The binder covers a largely helical face of an HTH domain protein from Halomonas, where arginines alternate with hydrophobic side chains and loops run along the edges. It is an 88-residue minibinder that lays three helices against this surface.

Target sequence: MSTASHTCDTDPSDPPPRRCPDLDVRDLEQRTRLMRIITRLIAISDLGSRDIARRAGLPMQKISDLLAGRLEQLTLDELRTLRRTIDPEFTAS

Starting binder sequence: MSDVQKIEKIFKKFEKQSKNFEKQFKKLLKESSPENREILIKIFEPEVDDDEEIVKGLEEYKEEIKKEGKKLDIKELKKILLKPLENL

At the center of the site are the target's Arg33, Arg36 and Arg40, interspersed with Ile37, Leu41 and Ile44. Every structure and every effect on binding described here comes from computation, not experiment. Each round makes its substitutions in the running best binder and is judged against it.

Round 1, Ile54→Gln/Leu77→Tyr/Leu85→Gln, is predicted to weaken binding. Gln54 gains a hydrogen bond to the target's Arg40, and Tyr77 rests on its Ile44. However, Leu85 lay against the target's Arg36, Ile37 and Arg40, with a backbone hydrogen bond to Arg33, whereas Gln85 only grazes Ile37. Arginine's long stem offers a nonpolar surface, and uncovering it may cost more than the new contacts return.

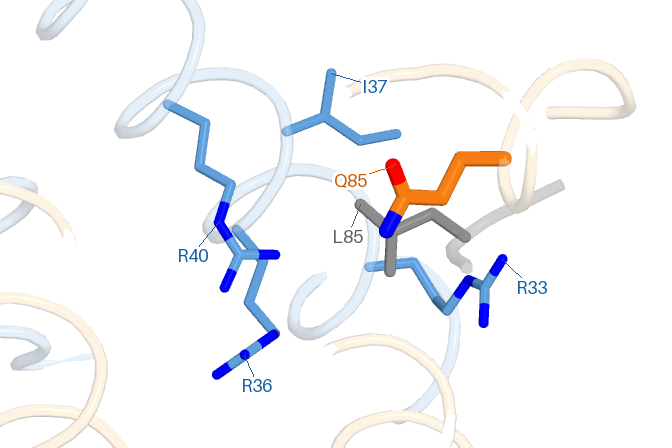
Leu85→Gln beside target Arg33, Arg36, Ile37 and Arg40, with the old side chain in gray, the new one in orange and target residues in blue. In every panel, a dashed line is a polar contact in that particular model; some don't hold up in repeat predictions, and the text doesn't count them.

In round 2, Glu35→Arg/Glu47→Gln leaves predicted binding about the same. Position 35 makes no lasting contact in either form. Glu47 formed a salt bridge with the target's Arg36, and Gln47 hydrogen-bonds to that residue while still lying against it, so a neutral partner seems adequate. The starting design stays the running best.

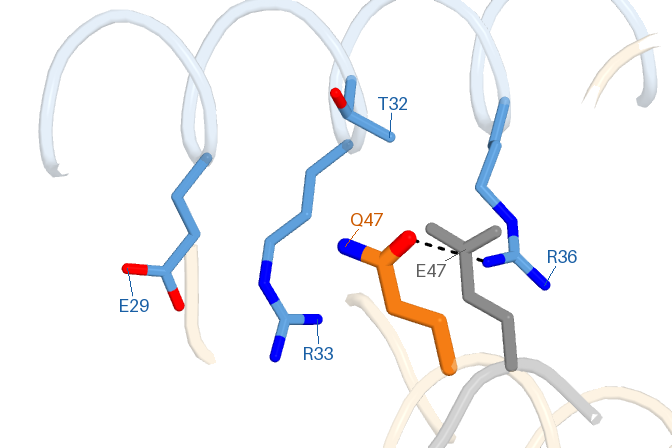
Glu47→Gln with target Glu29, Thr32, Arg33 and Arg36.

Round 3 tries Phe21→Leu/Ile54→Met, and the design is predicted to bind worse. The ring of Phe21 spanned the target's Met35 and Arg36, while the smaller leucine reaches only Met35. Met54 settles against the target's Arg40, but the binder's Leu82 loses touch with it. The missing aromatic surface is a plausible cause, though it is not tested alone.

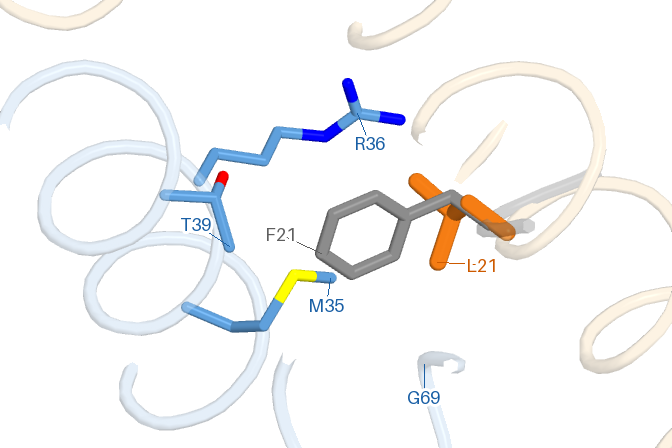
Phe21→Leu with target Met35, Arg36, Thr39 and Gly69.

Ile10→Gln/Ile39→Val/Leu40→Phe, in round 4, is predicted to destabilize the complex greatly. Ile10 covered the target's Ala43 and Ile44; glutamine keeps the Ile44 contact but meets Ala43 through a hydrogen bond to its backbone. Val39 holds the target's Val25 and gives up Leu23, which the binder's Asn36 also releases. Phe40 does gain contact with the target's Leu28, but thinner hydrophobic cover at two separate places may outweigh that.

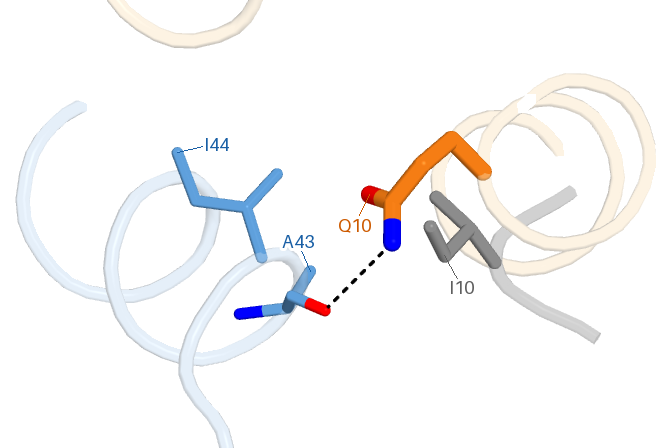
Ile10→Gln with target Ala43 and Ile44.

Round 5 brings Asn20→Pro/Ser33→Val/Lys78→Glu, which is inferior by the score. Proline forfeits the hydrogen bond from Asn20 to the backbone of target Leu67 and may strain the first helix. Position 33 stays off the interface. Glu78 still touches the target's Leu41, but reversing the charge removes the salt bridge to its Asp87. The binder's Asp51 also loses its salt bridges to target Arg36 and Arg40, so several explanations compete.

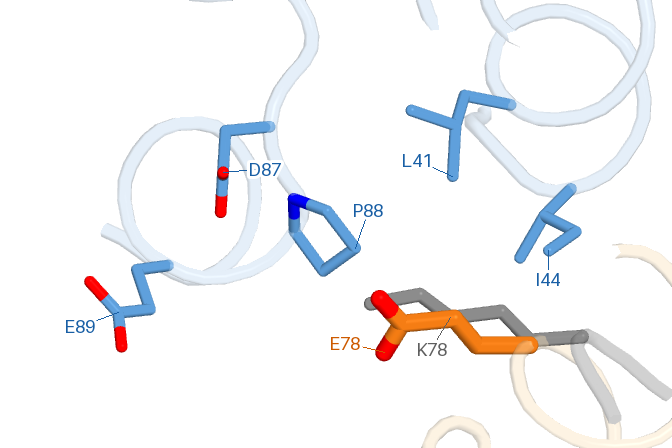
Lys78→Glu with target Leu41, Ile44, Asp87, Pro88 and Glu89.

With Asp50→Trp/Lys75→Tyr in round 6, predicted binding weakens. Neither original residue had a stable contact, and Trp50 finds none. Tyr75 lies against the target's Pro88 and Glu89 and hydrogen-bonds to the Pro88 backbone. The contacts do not explain this result, but they show that a larger interface need not be a better one.

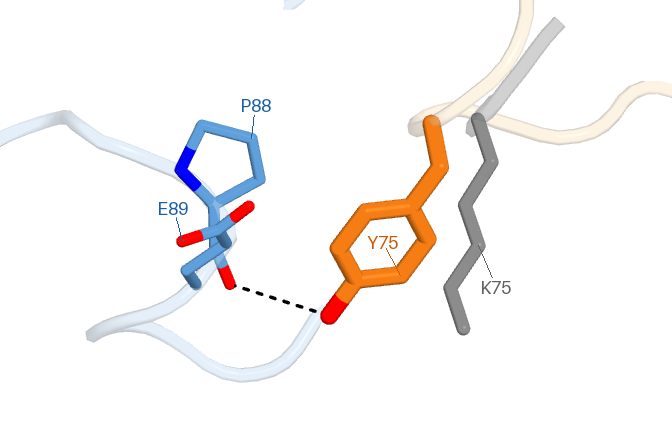
Lys75→Tyr with target Pro88 and Glu89.

Round 7, Leu81→Met/Leu82→Ile, is about level by the score. Like leucine, Met81 touches the target's Arg40 and Ile44 and keeps a backbone hydrogen bond to Arg40. Ile82 retains the target's Ile37 and Arg40 and adds Leu41. This patch appears to accept different hydrophobic shapes of similar size. The pair is not carried forward.

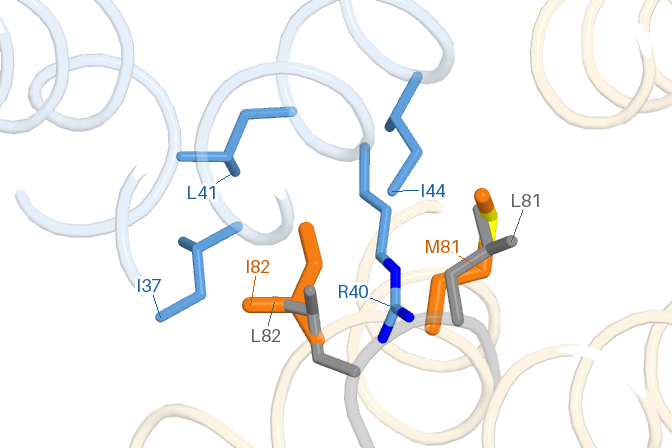
Leu81→Met and Leu82→Ile with target Ile37, Arg40, Leu41 and Ile44.

Glu35→Lys/Ile39→Glu/Asp50→Glu makes little predicted difference in round 8. Position 35 again contacts nothing steadily. Glu39 keeps the target's Val25 but loses Leu23, while the longer acid at position 50 reaches a salt bridge with the target's Arg36. Gain and loss may cancel. Since Leu23 is also released here, that loss alone is unlikely to explain the large drop in round 4.

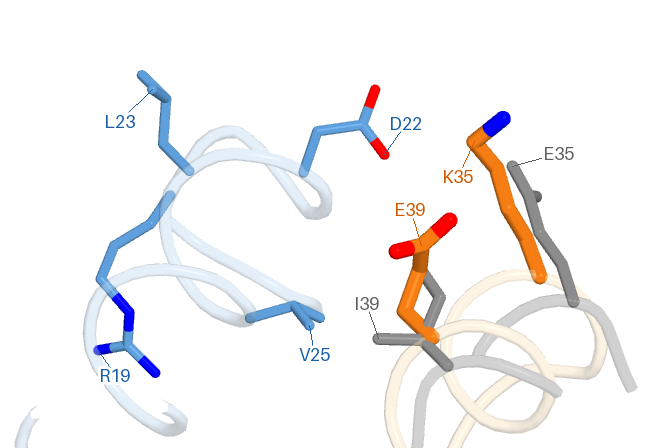
Ile39→Glu and Glu35→Lys with target Arg19, Asp22, Leu23 and Val25.

In round 9, Phe21→Leu/Lys78→Ala is predicted to destabilize the complex. This time Leu21 touches the target's Gly69 in place of Met35 and Arg36. Alanine is too short to keep the lysine's contact with target Leu41 and has no charge to offer Asp87. Both substitutions remove interactions, and either could be responsible. The running best is still the starting design.

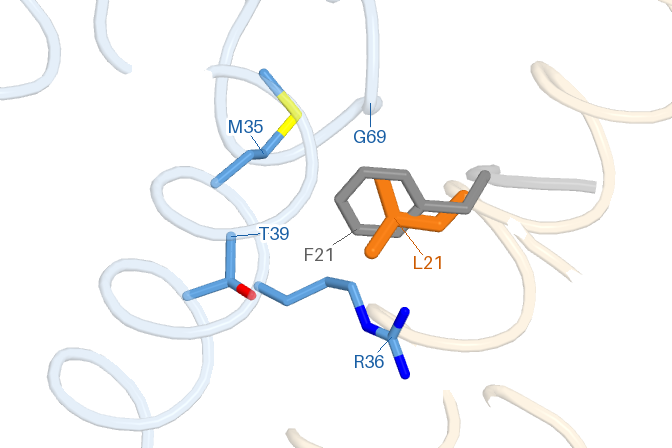
Phe21→Leu with target Met35, Arg36, Thr39 and Gly69.

Round 10 introduces Ser18→Asn/Gln24→Asn/Lys78→Arg, and the design is predicted to bind better. Asn18 hydrogen-bonds to the target's Arg36, where serine had no regular partner. Asn24 keeps the glutamine's contacts with target Gly69 and Arg70 and adds hydrogen bonds to the Gly69 backbone and to Glu72. Arg78 preserves the Leu41 contact and Asp87 salt bridge and extends to the target's Glu89, although it approaches the positively charged Arg83. Adding interactions while keeping the old ones probably helps, but the credit cannot be divided. All three substitutions enter the running best.

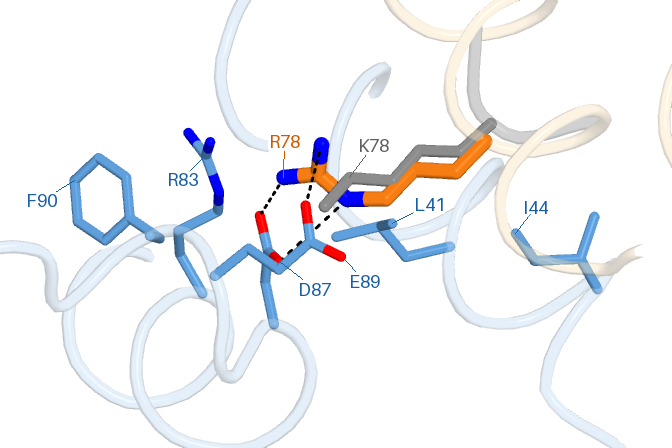
Lys78→Arg with target Leu41, Arg83, Asp87 and Glu89.

Round 11's Ile43→Glu/Arg78→Thr/Leu85→Val is predicted to bind far worse. Ile43 rested on the target's Glu29 and Thr32; glutamate loses Thr32 and puts a negative charge next to Glu29. Thr78 touches only the target's Pro88, abandoning the Asp87 salt bridge. Val85 keeps target Ile37 but no longer meets Arg33. Charge repulsion and two shortened side chains may all contribute.

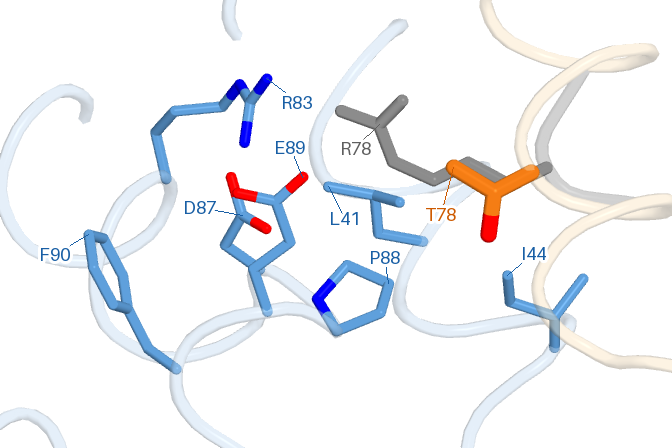
Arg78→Thr with target Leu41, Asp87, Pro88 and Glu89.

In round 12, Glu47→Leu/Asp51→Gly/Leu77→Val is predicted to leave the complex about as stable. Glu47 and Asp51 give up salt bridges to the target's Arg36 and Arg40, respectively, but the binder's Asp50 now pairs with both. Leu47 lies on target Thr32 and makes a backbone hydrogen bond to Arg36, while Val77 largely withdraws from target Ile44. Neighboring acids can apparently cover for one another. The running best is unchanged.

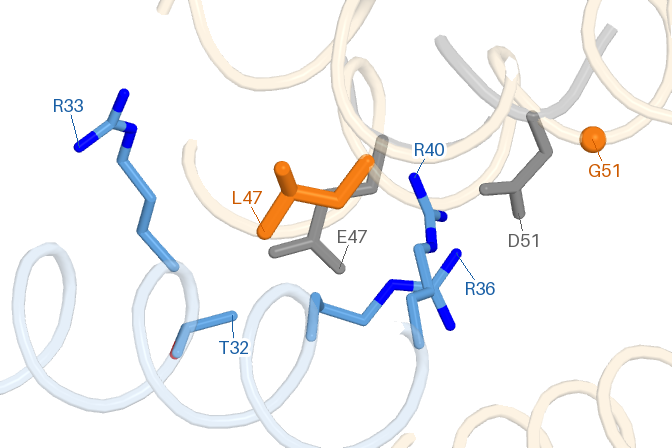
Glu47→Leu and Asp51→Gly with target Thr32, Arg33, Arg36 and Arg40.

Ile39→Ser/Arg78→Leu follows in round 13 and is predicted to weaken binding. Serine only brushes the target's Val25, which isoleucine covered. Leu78 finds hydrophobic contacts with target Ile44 and Pro88 but loses Leu41, Glu89 and the salt bridge to Asp87. Every design that removes the positive charge at position 78 has fared worse, which suggests that it matters, although other substitutions always accompany its removal.

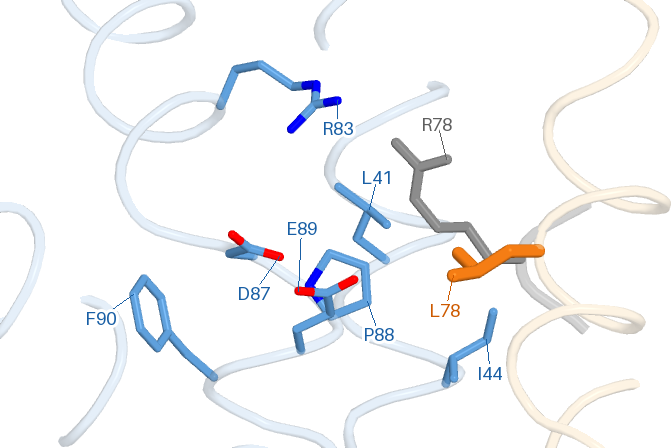
Arg78→Leu with target Leu41, Ile44, Asp87, Pro88 and Glu89.

Round 14, Ile10→Val/Leu28→Tyr/Leu77→Phe, yields a design inferior by the score. Val10 and Phe77 touch the same target residues as their predecessors. Where the binder's Leu28 only grazed target Leu71, Tyr28 packs against and hydrogen-bonds with both Leu71 and Glu72. The binder's Asn24 meanwhile trades its bond to Glu72 for one to the backbone of target Ala68. These contacts offer no clear reason for the decline.

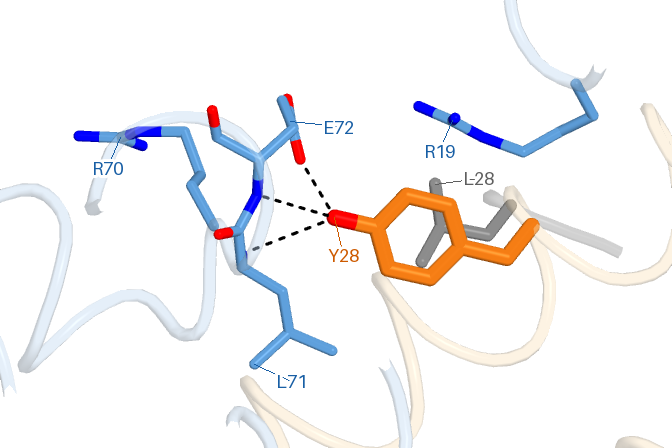
Leu28→Tyr with target Arg70, Leu71 and Glu72.

Round 15 tests Leu85→Tyr alone, and predicted binding hardly changes. In this background leucine touches the target's Arg33 and Ile37, with a backbone hydrogen bond to Arg33. Tyrosine keeps both packing contacts and adds Arg36 but lacks the hydrogen bond, possibly an even trade. The running best keeps leucine.

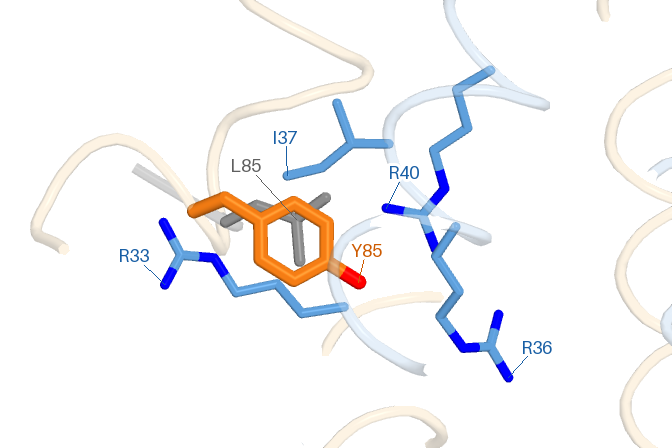
Leu85→Tyr with target Arg33, Arg36, Ile37 and Arg40.

Lys13→Arg/Ile54→Arg, in round 16, is predicted to stabilize the complex. Lys13 simply rested on the target's Ala43, whereas arginine also hydrogen-bonds to the backbone of Ala43 and Ser45. Its guanidinium group is well suited to the carbonyl oxygens exposed where a helix ends. Arg54 sits close to the target's Arg40, which should be repulsive, yet new salt bridges join binder Asp50 to Arg40 and binder Glu47 to target Arg33. Either arginine could supply the gain, and both are carried forward.

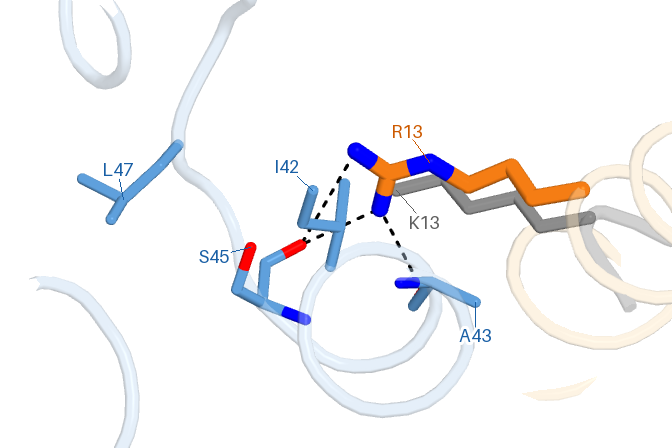
Lys13→Arg with target Ile42, Ala43, Ser45 and Leu47.

Round 17 applies Leu85→Tyr to this new running best, and the substitution is predicted to strengthen binding. Leucine here touches the target's Arg33, Arg36, Ile37 and Arg40, and tyrosine keeps all but Arg36. Elsewhere, binder Phe21 regains target Met35 and binder Arg78 regains target Leu41, while a few other contacts lapse, including the salt bridge from Glu47 to Arg33. An aromatic ring can lie well against arginines, but the contacts alone do not explain the gain. Because the same substitution was neutral in round 15, its value seems to depend on the presence of Arg13, Arg54 or both. Tyr85 is kept.

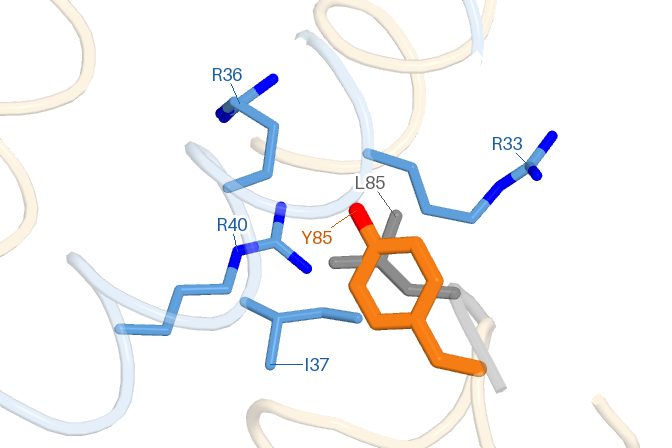
Leu85→Tyr with target Arg33, Arg36, Ile37 and Arg40.

The best design overall carries Lys13→Arg/Ser18→Asn/Gln24→Asn/Ile54→Arg/Lys78→Arg/Leu85→Tyr. It is predicted to bind far better than the starting design, and its interface is modelled with confidence.

Final binder sequence: MSDVQKIEKIFKRFEKQNKNFEKNFKKLLKESSPENREILIKIFEPEVDDDEERVKGLEEYKEEIKKEGKKLDIKELRKILLKPYENL

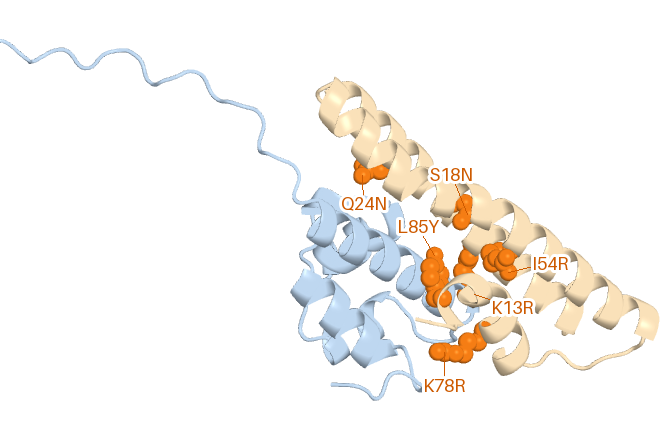
The whole final complex, with the target in pale blue, the binder in pale orange and the side chains that differ from the start as orange spheres.

For this target, the predictions favor a binder that covers the central arginines and their hydrophobic neighbors with sizable side chains. That means phenylalanine at binder position 21 against target Met35 and Arg36, leucine-sized hydrophobic residues at 81 and 82, and tyrosine or leucine at 85 over target Arg33, Ile37 and Arg40. Isoleucines at binder positions 10 and 43 extend the cover to the target's Ile44 and Thr32. Among binder positions 47, 50 and 51, some acid should be available to target Arg36 and Arg40, though its exact place appears flexible.

Around this core, the predictions favor a long, positively charged side chain at binder position 78 for target Asp87, arginine at 13 for the backbone near target Ala43, and asparagines at 18 and 24 for target Arg36, Gly69 and Glu72. Arginine at 54 accompanies these despite its like-charged neighbor. Most of this evidence comes from combined substitutions, as do the warnings. The predictions discourage shrinking binder positions 10, 21 or 85, removing the positive charge at 78, placing an acid at 43 beside target Glu29, putting proline at 20, and adding aromatic bulk at 28, 75 or 77 merely to make more contact.